Editing a minibinder against a Panacea domain-containing protein

The target is a Panacea domain-containing protein from Actinomycetes.

Target sequence, possibly a single domain of the protein: MSAMKLQKLTYFSYGYHLAWDDEPMFPEPFEAWANGPVAPALYADHRRRYILDAGDISGDPDRLAPNQRESIDIVLDKLGSYSAHQLSEASHHEAGPWQMARTRAGAQELERSTEQLRDEEIADYFAALAATGS

Starting binder sequence: SRRERRRARNPYHRRLRELRAQGRPPTAAEVRQAKEDHAAAFEPMLRAQGFSPVGSAGSQAGLSRAERERELRMHREDFGPPTPEEEYEALR

All structures and binding effects described here are computed predictions, not measurements.

The first variant puts H75E into the starting design and is computed to be unfavorable. Binder His75, in helix 4, rests against target Tyr50. Glutamate instead hydrogen-bonds to target Ser2 and the backbone of Ala3 and Met4, while binder Leu72 leaves target Tyr50 and binder Asp78 loses its bonds to the backbone of target Ala34 and Asn35. The new bonds apparently do not repay these losses. The starting design remains the template, the best design so far, from which each variant is made.

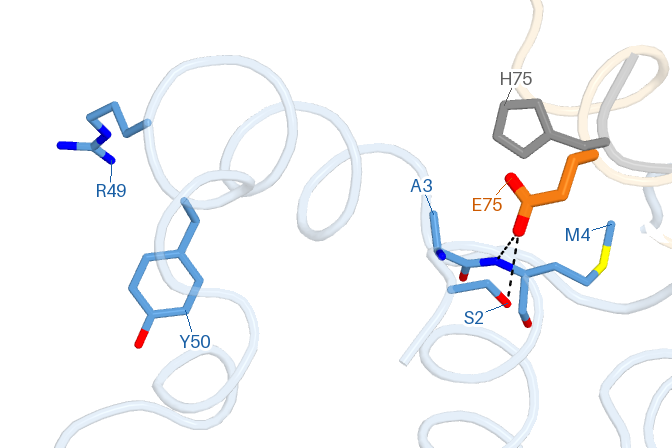
H75E, with the old side chain in gray, the new one in orange, and target residues including Ser2, Ala3, Met4 and Tyr50 in blue. These views use one predicted model apiece and draw its polar contacts as dashes; the text goes by what most predictions agree on, which may be fewer bonds.

Pairing M74L with F79L in helix 4 is computed to be unfavorable. In the template, binder Met74 lies against target Met4, Asn35 and His85, and binder Phe79 sits among target residues including Trp33, Val38 and Tyr43. Leucine may fill these sites less well, but the variant cannot be placed reliably, so its contacts are unknown.

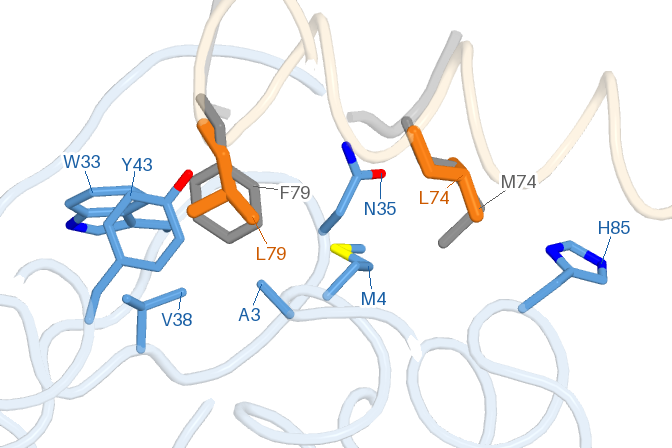
M74L and F79L with target Met4, Trp33, Asn35, Val38, Tyr43 and His85.

A39Q in helix 3 and G58Y in the loop that follows are together computed to be neutral, and the template stays. Binder residue 39 only grazes target Lys78 as either alanine or glutamine. The tyrosine settles against target Ser81, Tyr82 and Ser83, which glycine hardly reaches, yet the added contact brings the pair no predicted gain.

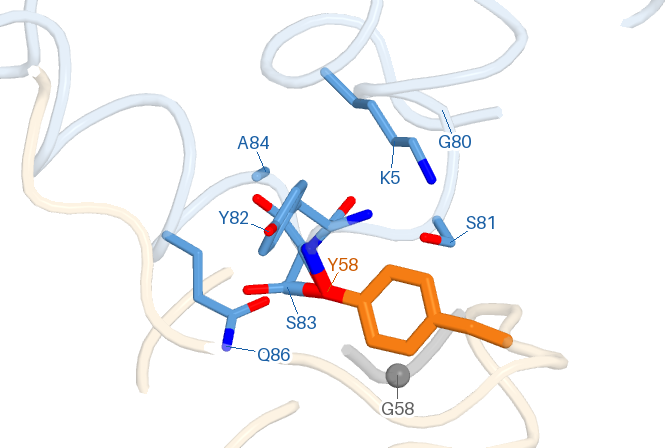
G58Y with target Ser81, Tyr82, Ser83 and nearby residues.

The variant with L72M and F79Y, both in helix 4, is computed to be unfavorable. Binder residue 72 lets go of target Tyr50. Tyrosine at 79 keeps target Met4, Trp33 and Tyr43 but loses Ala3, Val38 and His46, and binder Glu71 loses hydrogen bonds to target Ser83 and His85. A hydroxyl may suit this largely nonpolar pocket poorly, though either edit could be responsible.

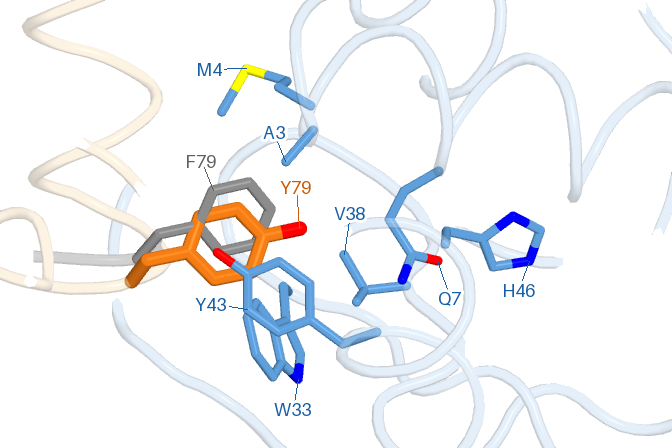
F79Y with target Ala3, Met4, Trp33, Val38, Tyr43 and His46.

Combining H38F with S52P is computed to be favorable, and this variant becomes the template. In helix 3, binder Phe38 keeps the histidine's contact with target Trp20 and adds Ala130, a nonpolar setting that plausibly prefers phenylalanine. In the loop, binder Pro52 retains the backbone hydrogen bond to target Tyr82 and also leans against that residue. The contributions of the edits cannot be separated.

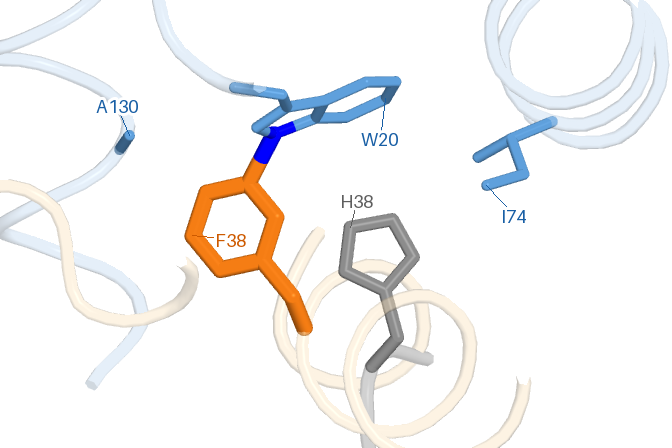
H38F with target Trp20, Ile74 and Ala130.

The loop edit A57V is computed to be favorable and is carried forward. Alanine only brushes target Gln86, and valine has no consistent partner in this model, so local contacts do not explain the gain. The binder as a whole shifts, bringing its Asn10, Arg32 and Lys35 against target Ala127, Ile74 and Trp20, respectively. In the new template, binder Phe42 occupies the patch of target Phe12, Leu79, Tyr82, Leu87 and Ala90 that binder Phe51 covers in the starting design. The benefit may come from this reseating.

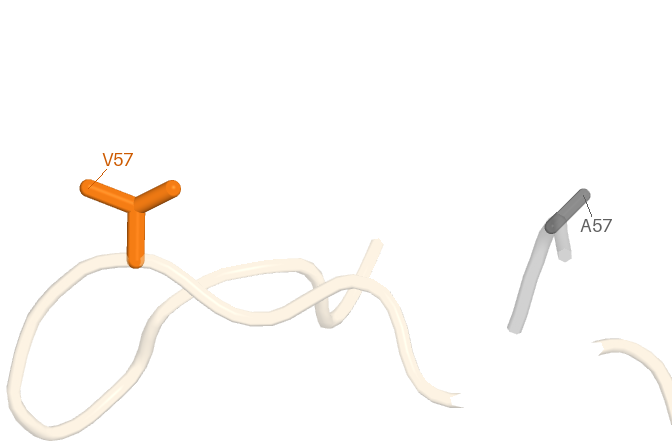
A57V, with the old binder laid onto the new pose and no target residue near enough to draw.

H13V in helix 2 with E77D in helix 4 is computed to be strongly unfavorable. Binder His13 hydrogen-bonds to the backbone of target Ala19 and Trp20, whereas the valine side chain can only touch Trp20. Binder Glu77 hydrogen-bonds to target Asn35, which the shorter aspartate scarcely reaches. Each edit removes polar bonding, and either or both may account for the drop.

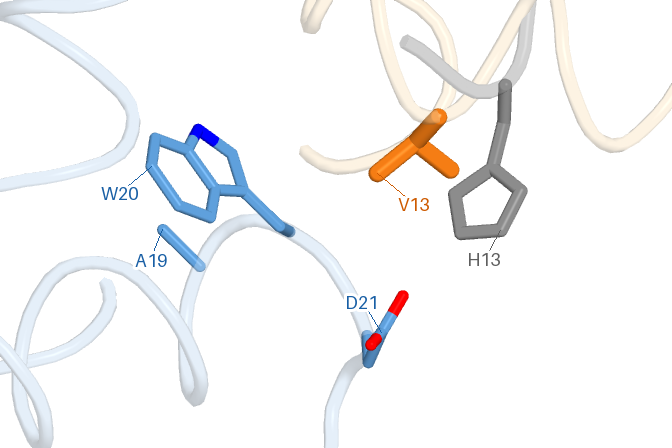
H13V with target Ala19, Trp20 and Asp21, the old binder laid onto the new pose.

Replacing arginines through R3L in helix 1 and R32I in helix 3 is computed to be strongly unfavorable. Binder Leu3 puts a nonpolar group against target Asp22, which the arginine only skims in this template. Binder Ile32 keeps the contact with target Glu70 but loses Ile74. Removing positive charge beside acidic residues is a plausible cost, although contacts also rearrange around binder Phe42 and Phe51.

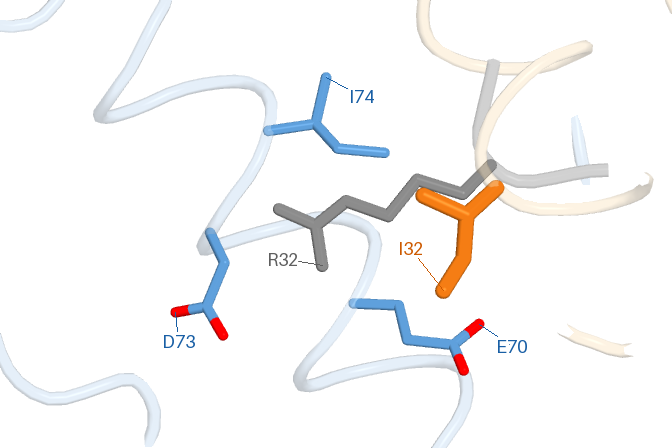
R32I with target Glu70, Asp73 and Ile74.

For F42M with E43P, in helix 3, the computed effect is neutral, so neither edit is kept. Methionine holds on to target Leu79 and Tyr82 and adds Lys78, but gives up Phe12, Leu87 and Ala90. Proline replaces a glutamate that hardly meets the target and picks up target Phe12. This and new loop contacts may offset the loss of the aromatic ring.

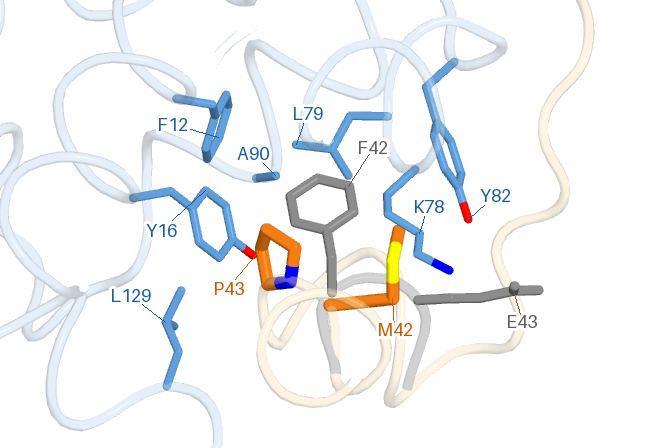
F42M and E43P with target Phe12, Lys78, Leu79, Tyr82 and Ala90.

E36Y together with P52S is computed to be favorable, giving a new template. In helix 3, binder Tyr36 keeps the glutamate's contacts with target Ile74 and Lys78, and both touches and hydrogen-bonds to target Asp77. A neutral ring with a hydroxyl probably suits that acidic neighbor better than a carboxylate does. Binder residue 52 returns to serine, and its faint contact with target Gln86 becomes a backbone hydrogen bond. Either edit may contribute.

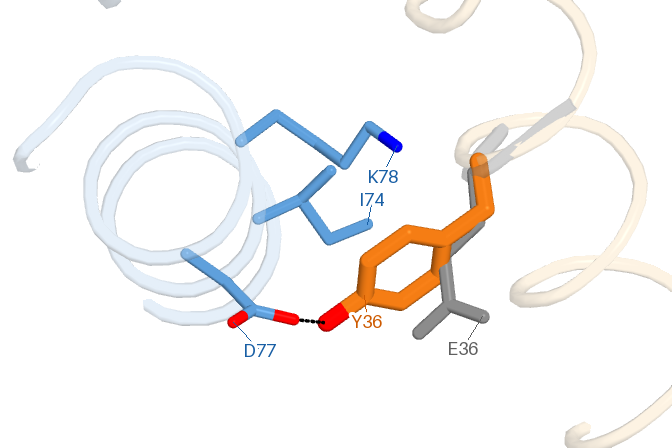
E36Y with target Ile74, Asp77 and Lys78.

The variant carrying A39W and V54Q is computed to be strongly unfavorable. Binder Ala39 contacts target Tyr16, and tryptophan extends to Lys78 and Leu79 as well, but binder Tyr36 and Phe38 lose their packing with target Asp77 and Phe126, respectively. In the loop, binder Gln54 keeps the backbone bond to target Ser81 but loses the valine's contacts with Tyr82 and Ser83. Crowding along helix 3, a looser loop, or both could be the cause.

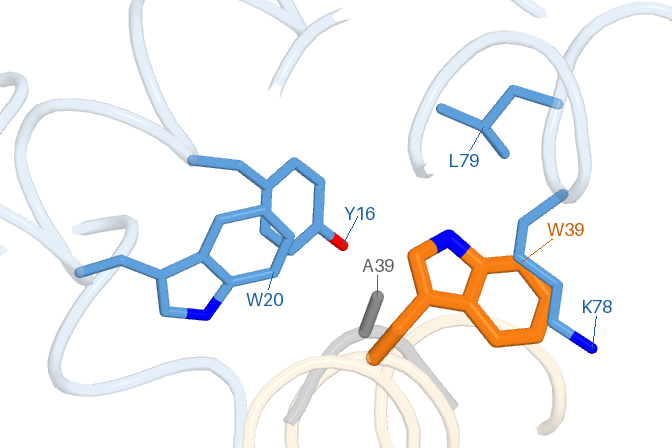
A39W with target Tyr16, Trp20, Lys78 and Leu79.

On its own, Y12W in helix 2 is computed to be unfavorable. Like tyrosine, tryptophan lies against target Trp20, and it adds packing and a backbone hydrogen bond with target Ala127. However, binder Arg2 loses target Glu120 and its salt bridge to Asp124, and binder Arg6 loses target Ala123. The larger ring seems to gain its contacts at the expense of helix 1.

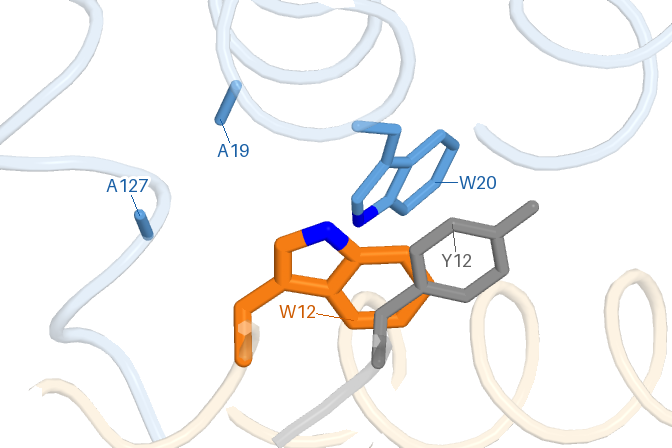
Y12W with target Ala19, Trp20 and Ala127.

E43Y, in helix 3, is computed to be unfavorable. Where glutamate only grazes target Tyr82, tyrosine lies against Tyr82 and Lys78 and hydrogen-bonds to the Lys78 backbone. Meanwhile binder Phe38, Ala41 and Phe42 lose target Phe126, Leu129 and Tyr82, respectively. Other contacts form, but the new ring may unsettle packing that matters more.

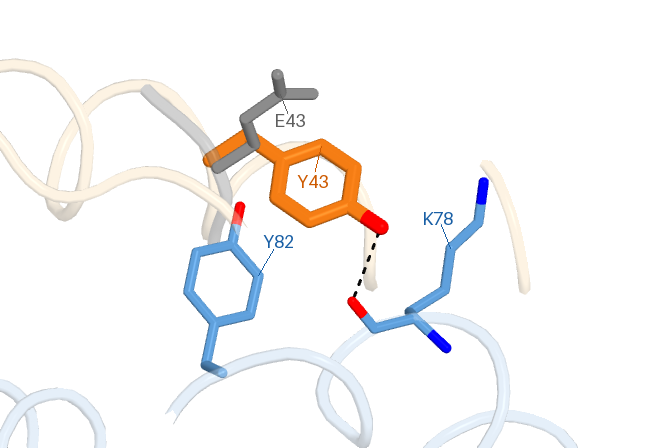
E43Y with target Lys78 and Tyr82.

With R7E in helix 1 and G58A in the loop, the variant is computed to be neutral, and the template is unchanged. Binder Arg7 forms a salt bridge with target Asp22, and glutamate puts a like charge there instead. Binder Ala58 makes only glancing contact with target Met1 and Leu52. The contacts do not explain why the charge reversal is tolerated, though a solvent-exposed salt bridge is often worth little.

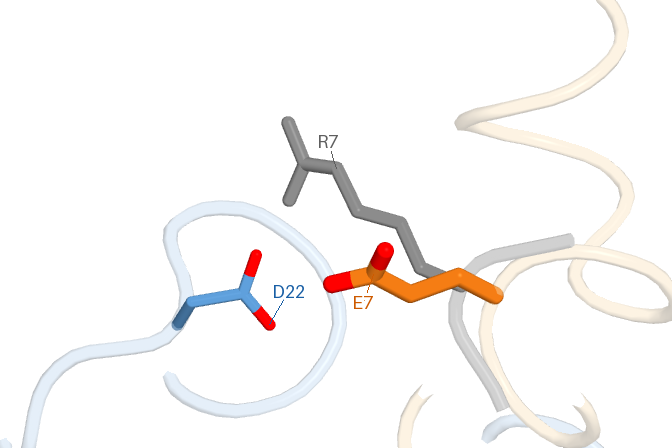
R7E with target Asp22.

Making F38Y and S56Y together is computed to be strongly unfavorable. Binder Tyr38 hydrogen-bonds to the backbone of target Phe126 and Ala127, in place of the phenylalanine's packing against them. In the loop, binder Tyr56 loses the backbone hydrogen bond that serine makes to target Lys5. Burying a hydroxyl in a nonpolar site and loosening the loop are both possible costs.

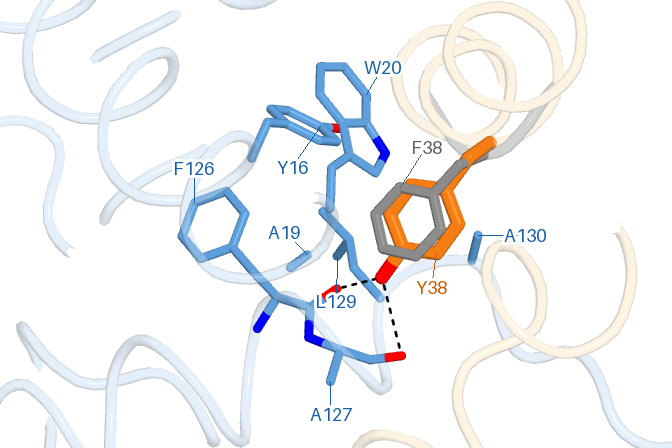
F38Y with target Tyr16, Trp20, Phe126, Ala127 and Ala130.

The pair E43W and G55Y is computed to be unfavorable. Binder Trp43 meets target Tyr82 more fully than glutamate does, but binder Phe38 and Ala41 lose target Phe126 and Leu129, as with E43Y. Binder Gly55 bonds backbone to backbone with target Ser81, whereas tyrosine there has no lasting contact. Glycine may allow a loop shape that a bulky residue disfavors, though its role is not isolated.

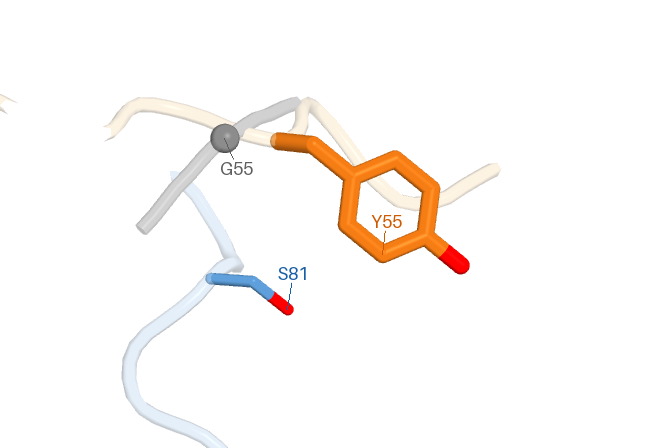
G55Y with target Ser81.

Lengthening a helix 4 side chain with D78E is computed to be unfavorable. Glutamate keeps the aspartate's contacts with target Met4, Trp33 and Asn35 and its bonds to the Ala34 and Asn35 backbone, and adds packing with Ala34. Elsewhere, despite some gains, binder Val54, Leu63 and Arg70 lose interactions with target Tyr82, Ser83 and His85, respectively. The extra methylene may preserve the local bonds only by nudging the rest of the binder.

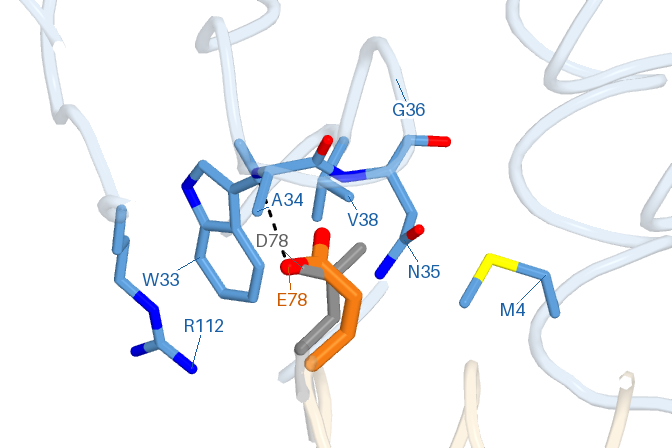
D78E with target Met4, Trp33, Ala34 and Asn35.

The best design is the template produced by E36Y with P52S. It differs from the start by E36Y, H38F and A57V, since position 52 is back to serine. Relative to the start it is computed to be strongly favorable, and its interface is predicted with confidence.

Final binder sequence: SRRERRRARNPYHRRLRELRAQGRPPTAAEVRQAKYDFAAAFEPMLRAQGFSPVGSVGSQAGLSRAERERELRMHREDFGPPTPEEEYEALR

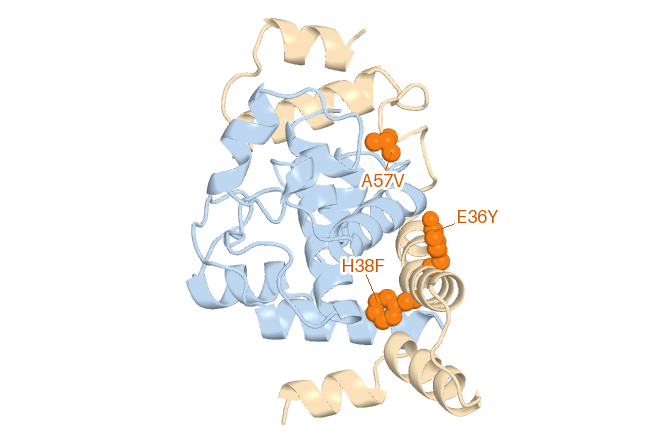
The whole final complex, with the target in pale blue, the binder in pale orange and the side chains that differ from the start as orange spheres.

The predictions favor a binder whose helix 3 presents aromatic side chains at selected positions. Binder Phe38 sits among target Tyr16, Trp20, Phe126 and Ala130, binder Phe42 covers the patch around target Phe12, Leu79 and Tyr82, and binder Tyr36 bonds to target Asp77. Methionine at 42 is tolerated alongside proline at 43. In the following loop, the predictions favor valine at 57, which in the final model touches target Met1, Leu76 and Gly80, and the compact binder residues Val54, Gly55 and Ser56, whose backbone bonds to target Ser81 and Lys5.

On binder helix 4, the favored residues are Met74 and Phe79 for packing around target Met4, histidine over glutamate at 75, and aspartate over glutamate at 78 for the backbone of target Ala34 and Asn35. The best design also keeps hydrogen bonds from binder His13, Glu71 and Glu77, and basic side chains facing target Asp22, Glu70, Glu120 and Asp124, although binder Arg7 appears dispensable.

The predictions argue against large aromatics at binder position 43 and tryptophan at 12. On the evidence of paired edits only, they also disfavor hydroxyls on the binder's rings at 38 and 79, tryptophan at 39, tyrosine at 55 or 56, and nonpolar replacements for Arg3, His13 and Arg32. Extra contact at one position often brings no predicted gain when it displaces packing or hydrogen bonds that the binder already has.